The starting design is a 91-residue helical minibinder set against a resolvase/invertase-type recombinase catalytic domain-containing protein from Pseudomonadota. Every structure and every verdict on binding here comes from prediction, not measurement.

Target sequence: MSREAARASDCILFARKEMLRKAMARARDKDLPFNLTIDDIGAPLVCPVLGIELVWSNKKWGQNSPSLDRLVPALGYVRGNVLVMSFRANALKNNATPHELRLIADFCAASAVNVDDTKGGF

Starting design: MMTPEELIEEIIAIAEEILAARDPDGALVQRIQELYNQIPDNDDVDDAMTDFMQIYNEEHGPDGRRDQLRALRELLRALREYLAAVRRASA

Co-folded model of the target and the binder:
Amino acid sequence: MSREAARASDCILFARKEMLRKAMARARDKDLPFNLTIDDIGAPLVCPVLGIELVWSNKKWGQNSPSLDRLVPALGYVRGNVLVMSFRANALKNNATPHELRLIADFCAASAVNVDDTKGGF
Amino acid sequence: MMTPEELIEEIIAIAEEILAARDPDGALVQRIQELYNQIPDNDDVDDAMTDFMQIYNEEHGPDGRRDQLRALRELLRALREYLAAVRRASA
Repeated sequence: MSREAARASDCILFARKEMLRKAMARARDKDLPFNLTIDDIGAPLVCPVLGIELVWSNKKWGQNSPSLDRLVPALGYVRGNVLVMSFRANALKNNATPHELRLIADFCAASAVNVDDTKGGF
Repeated sequence: MMTPEELIEEIIAIAEEILAARDPDGALVQRIQELYNQIPDNDDVDDAMTDFMQIYNEEHGPDGRRDQLRALRELLRALREYLAAVRRASA
């Protein structure tokens, strides 16, 4: 079955298989541990981090496309250390510590205080 | 309105600029994303774009940059093949 036909018949399963194949290749290239099977690659319909809808079309890449993330990058592609989330969530998480993310969120919240003043006239 | 050929040519030019001069603030990669959303689906380009964006979002430091540039070259190869196919179809 060609990639095109596999995408048409079951795009979620195809995408999960591709995530697994690519994770194996990346683990080999970086000499990281790998023990995943297809059962370790979830298929959430909603990003578990941001709550946005995940689009499993596998045709166009976008910010709400599913991506396989390593929770702790140095531990590699092993059971319990991977999660499917949106590309948006993955980019925002990046390599930031929880403390860094908290500081950025606090800064953004303080900057937005004047935006709330515009809600009253509607 | 840009044709698919013109859009693909522009993405190629931006990718080549990143390879030559880097993109420290991500503005060129953002432009690639915007133009990419306007071209027709192509399996090899879409796969290479997914790989590039995965690596771009996750890899950091000198070793991560090497991987990002390698993935960008793979995207560039896929785009050049697609451009050739588009040109043949319009000949």

The binder's second and third helices gather around Trp61, on a target loop. The third helix continues across target Phe87, Asn90 and Ala91, while acidic binder side chains pair with target Lys22, Lys30 and Arg70. All changes are made in the binder.

## Positions 40 and 58

By the model's reckoning, the mutant with aspartate in place of Pro40 and asparagine in place of Glu58 binds more strongly than the starting design. Position 40 only grazes target Lys60 either way. Asn58 keeps the hydrogen bond to target Asn90 without placing a negative charge beside target Asp69, and binder Gln54 gains a hydrogen bond to target Ser67. Relief of repulsion is a plausible cause, though neither change is tested alone. Both carry forward.

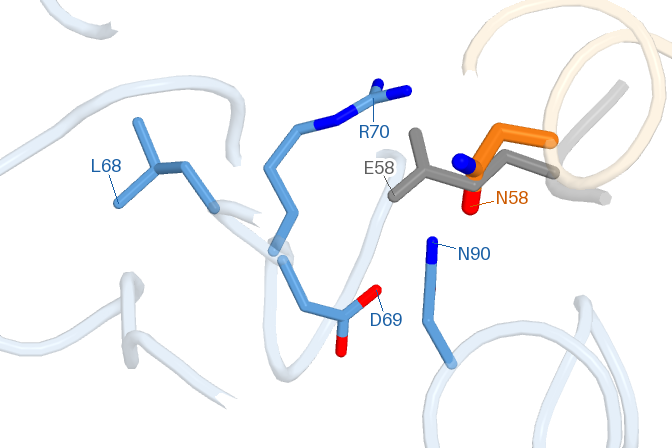
Asparagine (orange) in place of Glu58 (gray), with target Asp69, Arg70 and Asn90 in blue. Only one of the repeated predictions is pictured each time, with dashes for its possible hydrogen bonds; only those that persist from model to model count as bonds in the text.

## Positions 54 and 58

Asparagine in place of Gln54, with tyrosine in place of Asn58, is computed to be highly unfavorable against the best design so far. No reliable pose emerges. The shorter Asn54 may miss glutamine's hydrogen bonds to target Ser67 and the Leu68 backbone, while tyrosine may crowd target Asn90.

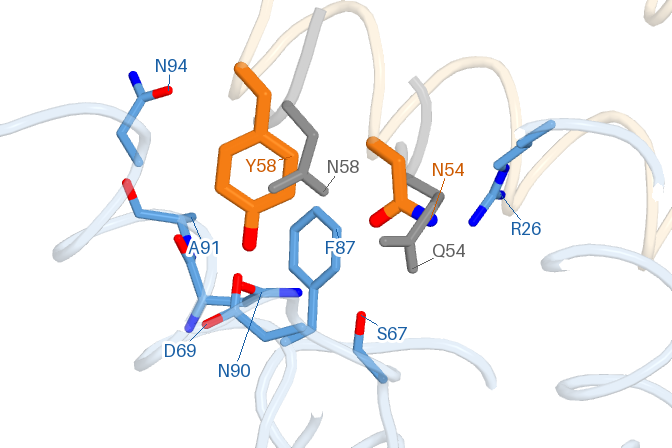
Asparagine at 54 and tyrosine at 58, with target Ser67, Phe87 and Asn90.

## Positions 36 and 63

Arginine in place of Tyr36, with glutamate in place of Asp63, is predicted to reduce affinity sharply, leaving the binder's placement uncertain. Tyr36 lies against target Lys60 and Trp61, whereas Asp63 only skims target Lys30. Trading an aromatic ring for a positive charge beside a lysine seems the likelier cause.

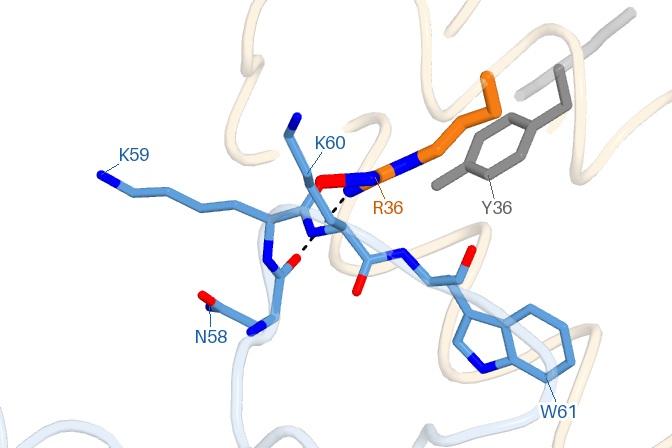
Arginine in place of Tyr36, with target Lys60 and Trp61.

## Positions 57 and 59

Checked in silico, lysine in place of Asn57 with aspartate in place of Glu59 looks like a major downgrade, with no dependable pose. Lysine may fit poorly where Asn57 meets target Ala91, and aspartate may be too short to keep the salt bridges to target Lys30 and Arg70.

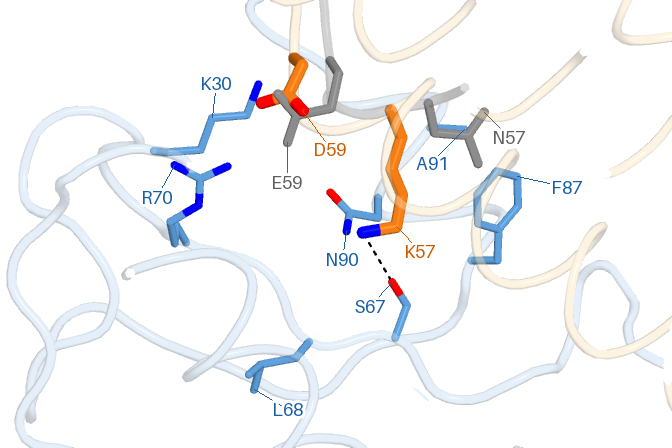
Lysine at 57 and aspartate at 59, with target Lys30, Arg70 and Ala91.

## Positions 36 and 50

With histidine in place of Tyr36 and leucine in place of Thr50, the modelled binder is far weaker and cannot be placed confidently. Both original residues touch target Trp61, and Thr50 also meets target Phe87. A smaller ring on one side and added bulk on the other could spoil this fit.

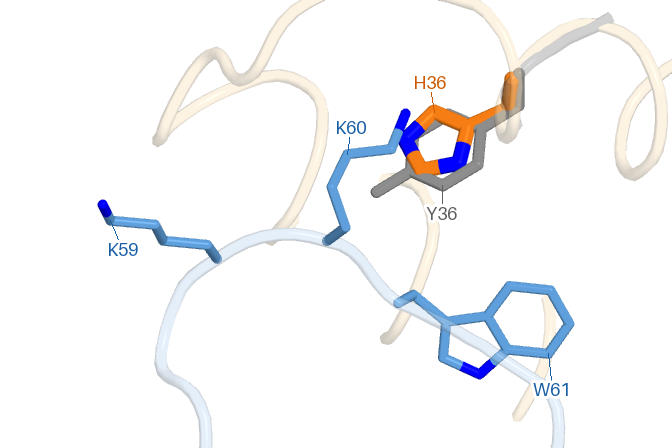
Histidine in place of Tyr36, overlaid on the earlier pose with target Lys60 and Trp61.

## Positions 46 and 49

For leucine in place of Asp46 and tyrosine in place of Met49, the prediction is strongly unfavorable, and the pose is unresolved. Leucine removes an acid lying against target Lys59 and Lys60, while rigid tyrosine may not mould to target Trp61 as methionine does.

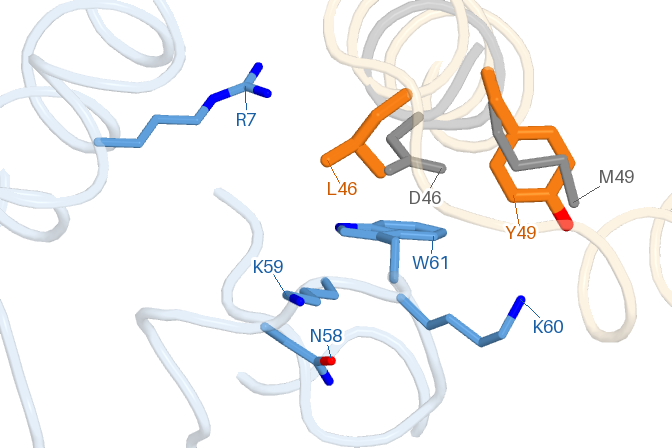
Leucine at 46 and tyrosine at 49, with target Lys59, Lys60 and Trp61.

## Positions 59 and 63

Phenylalanine in place of Glu59, with glutamine in place of Asp63, is predicted to roughly preserve affinity. Salt bridges to target Lys30 and Arg70 give way to ring packing against target Arg26 and Lys30, whose long aliphatic stems may offer compensation. Position 63 remains marginal. Neither change is kept.

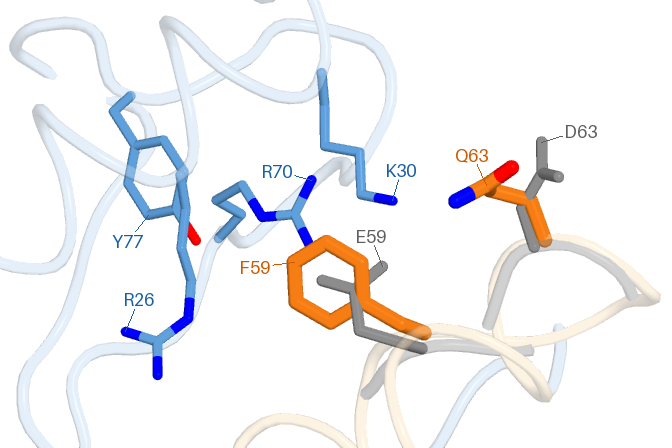
Phenylalanine at 59 and glutamine at 63, with target Arg26, Lys30 and Arg70.

## Positions 51 and 59

In silico, isoleucine in place of Asp51 with aspartate in place of Glu59 is a large step down, yielding no trustworthy pose. Isoleucine cannot keep the salt bridge to target Lys22, and the shortened acid may again fail to reach target Lys30 and Arg70.

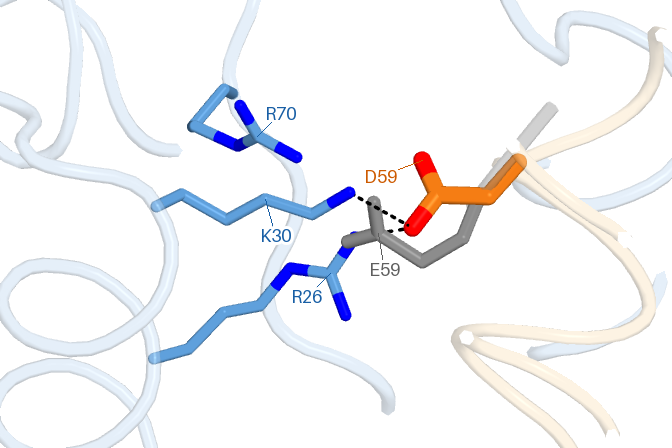
Aspartate in place of Glu59, with target Arg26, Lys30 and Arg70.

## Positions 37 and 42

The model rates glutamine in place of Asn37, with phenylalanine in place of Asn42, about level with the best design so far. The longer Gln37 turns a glancing contact into a hydrogen bond to the target's Trp61 backbone, without evident benefit. Position 42 has no lasting contact either way. The pair is set aside.

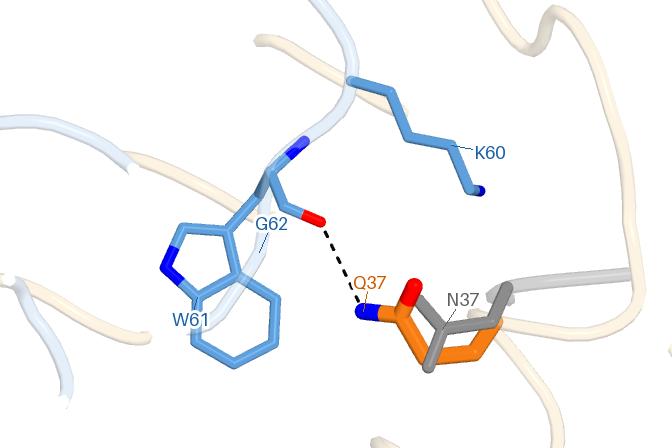
Glutamine in place of Asn37, with target Lys60, Trp61 and Gly62.

## Positions 33 and 36

Methionine in place of Gln33, with arginine in place of Tyr36, is computed to be very unfavorable, and no convincing complex forms. Methionine cannot reproduce glutamine's hydrogen bond to target Gln63, and arginine again removes the ring beside target Trp61. Either loss could contribute.

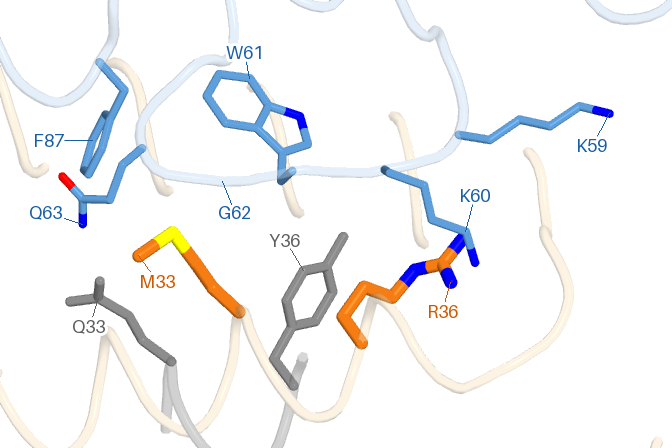
Methionine at 33 and arginine at 36, with target Lys60, Trp61 and Gln63.

## Positions 54 and 57

Proline in place of Gln54, with glutamate in place of Asn57, is expected to cut affinity severely. The pose is uncertain, but proline gives up glutamine's hydrogen bonds and probably distorts the third helix, while glutamate brings charge toward target Ala91.

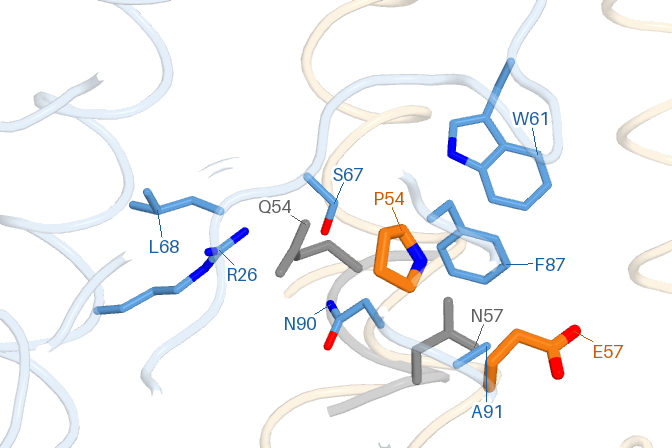
Proline at 54 and glutamate at 57, with target Ser67, Phe87 and Ala91.

## Positions 54 and 57 revisited

Tested computationally, aspartate in place of both Gln54 and Asn57 looks like a steep downgrade, with no settled pose. Even without proline, replacing these amides appears costly, perhaps because carboxylates must shed water near target Phe87 and Ala91.

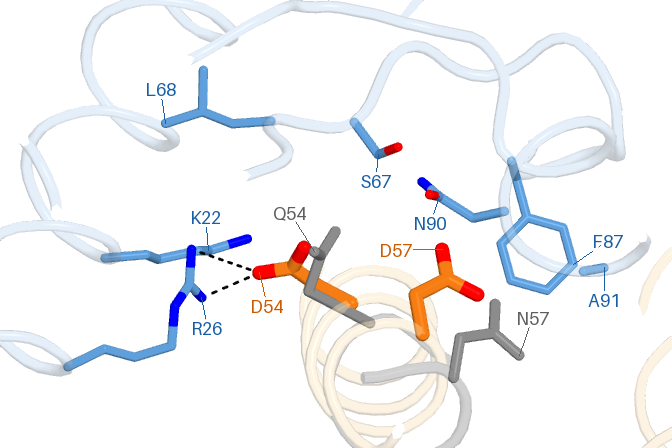
Aspartates at 54 and 57, with target Ser67, Phe87 and Ala91.

## Positions 37 and 46

As modelled, glutamine in place of Asn37 with asparagine in place of Asp46 makes a stronger binder. Gln37 again reaches the target's Trp61 backbone. Asn46 still rests against target Lys59 and Lys60, but adds hydrogen bonds to the backbone of target Asn58 and Trp61. Since Gln37 brought no net gain in its earlier pairing, Asn46, able to donate hydrogen bonds as aspartate cannot, is the likelier contributor. Both carry forward.

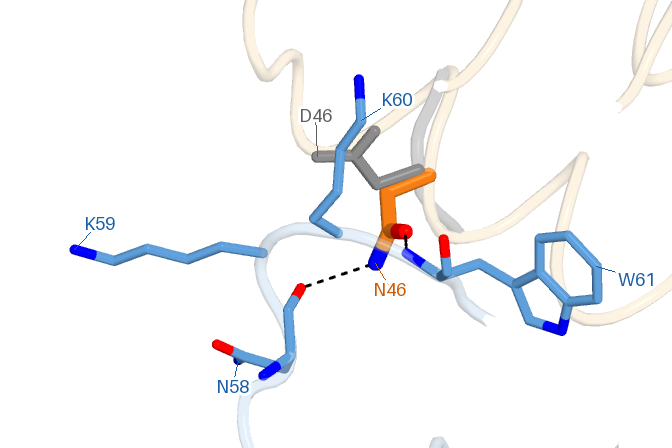
Asparagine in place of Asp46, with target Asn58 through Trp61.

## Positions 37 and 54

Histidine in place of Gln37, with methionine in place of Gln54, is predicted to be unfavorable against the new best design. His37 lies against target Trp61 and Met54 against target Ser67 and Phe87, but both glutamines' hydrogen bonds vanish. Binder Gln33 and Tyr36 also lose hydrogen bonds, and new bonds from binder Asp41 to target Lys60 apparently fail to compensate.

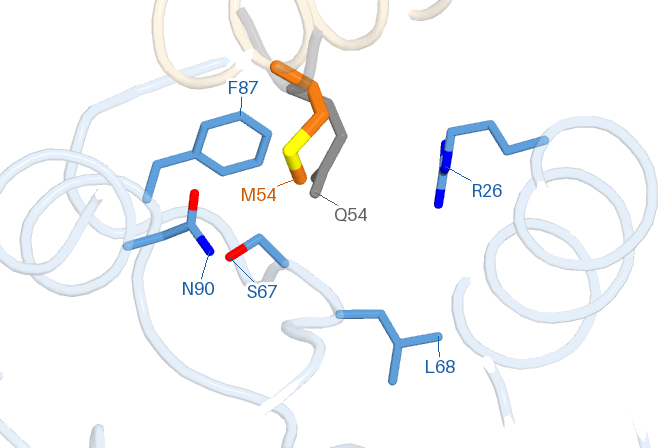
Methionine in place of Gln54, with target Ser67, Leu68 and Phe87.

## Positions 33 and 67

Aspartate in place of Gln33, with glutamate in place of Asp67, is predicted to lower affinity greatly. Glu67 keeps the salt bridge to target Lys30 and escapes target Asp29. However, Asp33 hydrogen-bonds to target Trp61 instead of Gln63, and binder Asn46 loses contacts with target Lys60 and Trp61, suggesting a loosened hold on the loop.

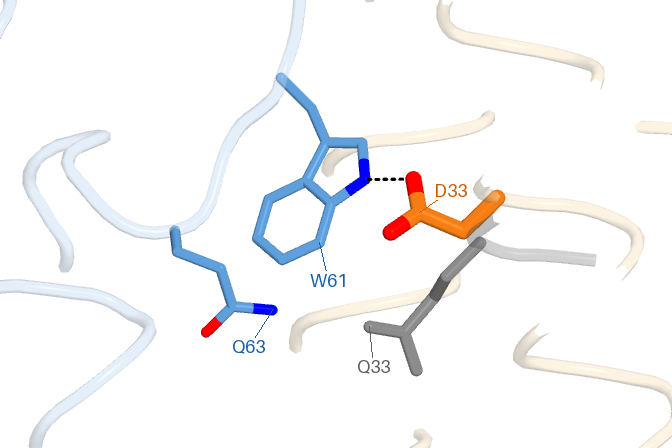
Aspartate in place of Gln33, with target Trp61 and Gln63.

## Positions 63 and 82

Checked in silico, glutamate in place of Asp63 with phenylalanine in place of Tyr82 looks like an upgrade. Where Asp63 has no stable contact, the longer Glu63 forms a salt bridge with target Lys30, and binder Asp41 gains another with target Lys60. These may explain the gain, although position 82, without persistent target contact, could act through the fold. Both changes are kept.

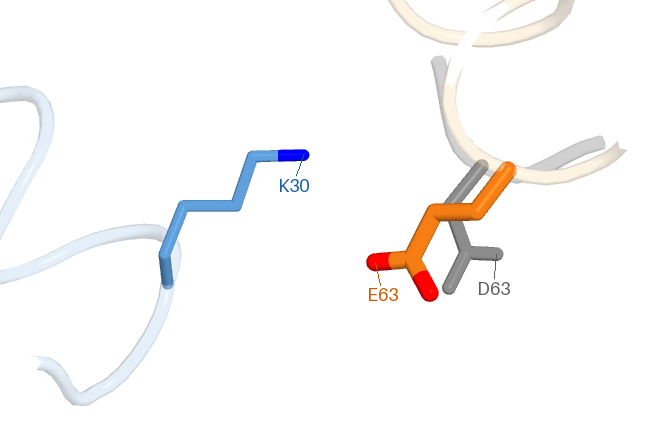
Glutamate in place of Asp63, with target Lys30.

## Positions 54 and 63

By the model's estimate, tyrosine in place of both Gln54 and Glu63 binds far more weakly than the best design so far. Tyr54 meets target Arg26, Tyr77 and Phe87 but abandons the hydrogen bonds to target Ser67 and Leu68. Tyr63 merely leans on target Lys30, and contacts around target Lys60 rearrange. The new contacts seem poor substitutes for the old.

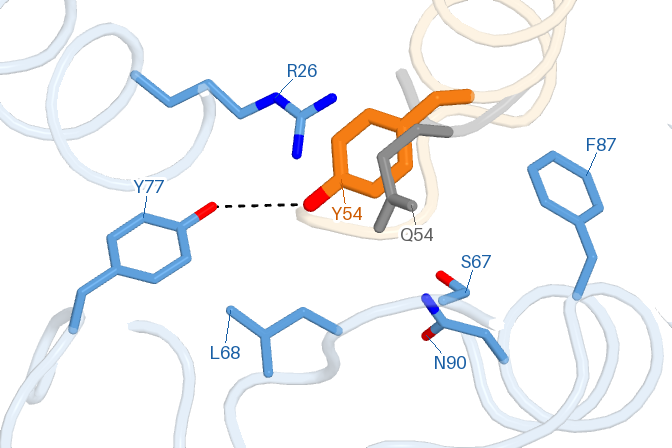
Tyrosine in place of Gln54, with target Arg26, Tyr77 and Phe87.

## What the predictions favor

The best design overall carries Gln37, Asp40, Asn46, Asn58, Glu63 and Phe82. It has a confidently modelled interface and is predicted to bind far better than the starting design.

Final design: MMTPEELIEEIIAIAEEILAARDPDGALVQRIQELYQQIDDNDDVNDAMTDFMQIYNNEHGPEGRRDQLRALRELLRALREFLAAVRRASA

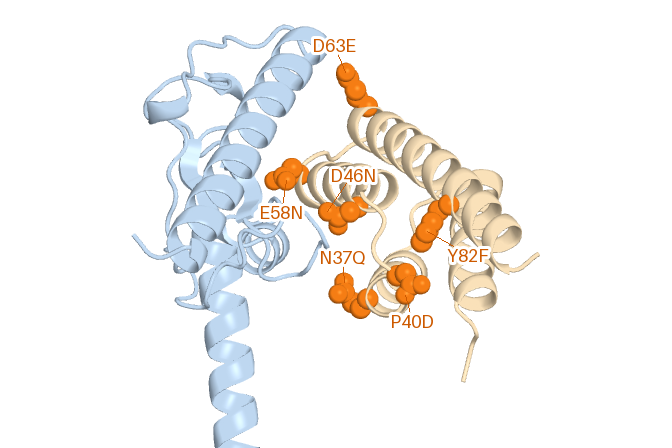
The final complex, with the target pale blue, the binder pale orange and the changed side chains as orange spheres.

The predictions favor a binder that encloses target Trp61 with Gln33, Tyr36, Met49, Thr50 and Met53, while amides at binder positions 37 and 46 hydrogen-bond to that loop's backbone. They also favor neutral amides at binder positions 54, 57 and 58, especially Gln54, which joins hydrogen bonding to packing against target Phe87. Binder acids at 47 and 51 suit target Lys22, and those at 59, 63 and 67 suit target Lys30, with glutamate's reach apparently useful at 59 and 63, although phenylalanine is tolerated at 59. With the caution that the changes come in pairs, the predictions argue against replacing Tyr36 or Gln54, shortening Glu59, charging position 57, adding bulk at 49 or 50, or placing an acid beside target Asp69.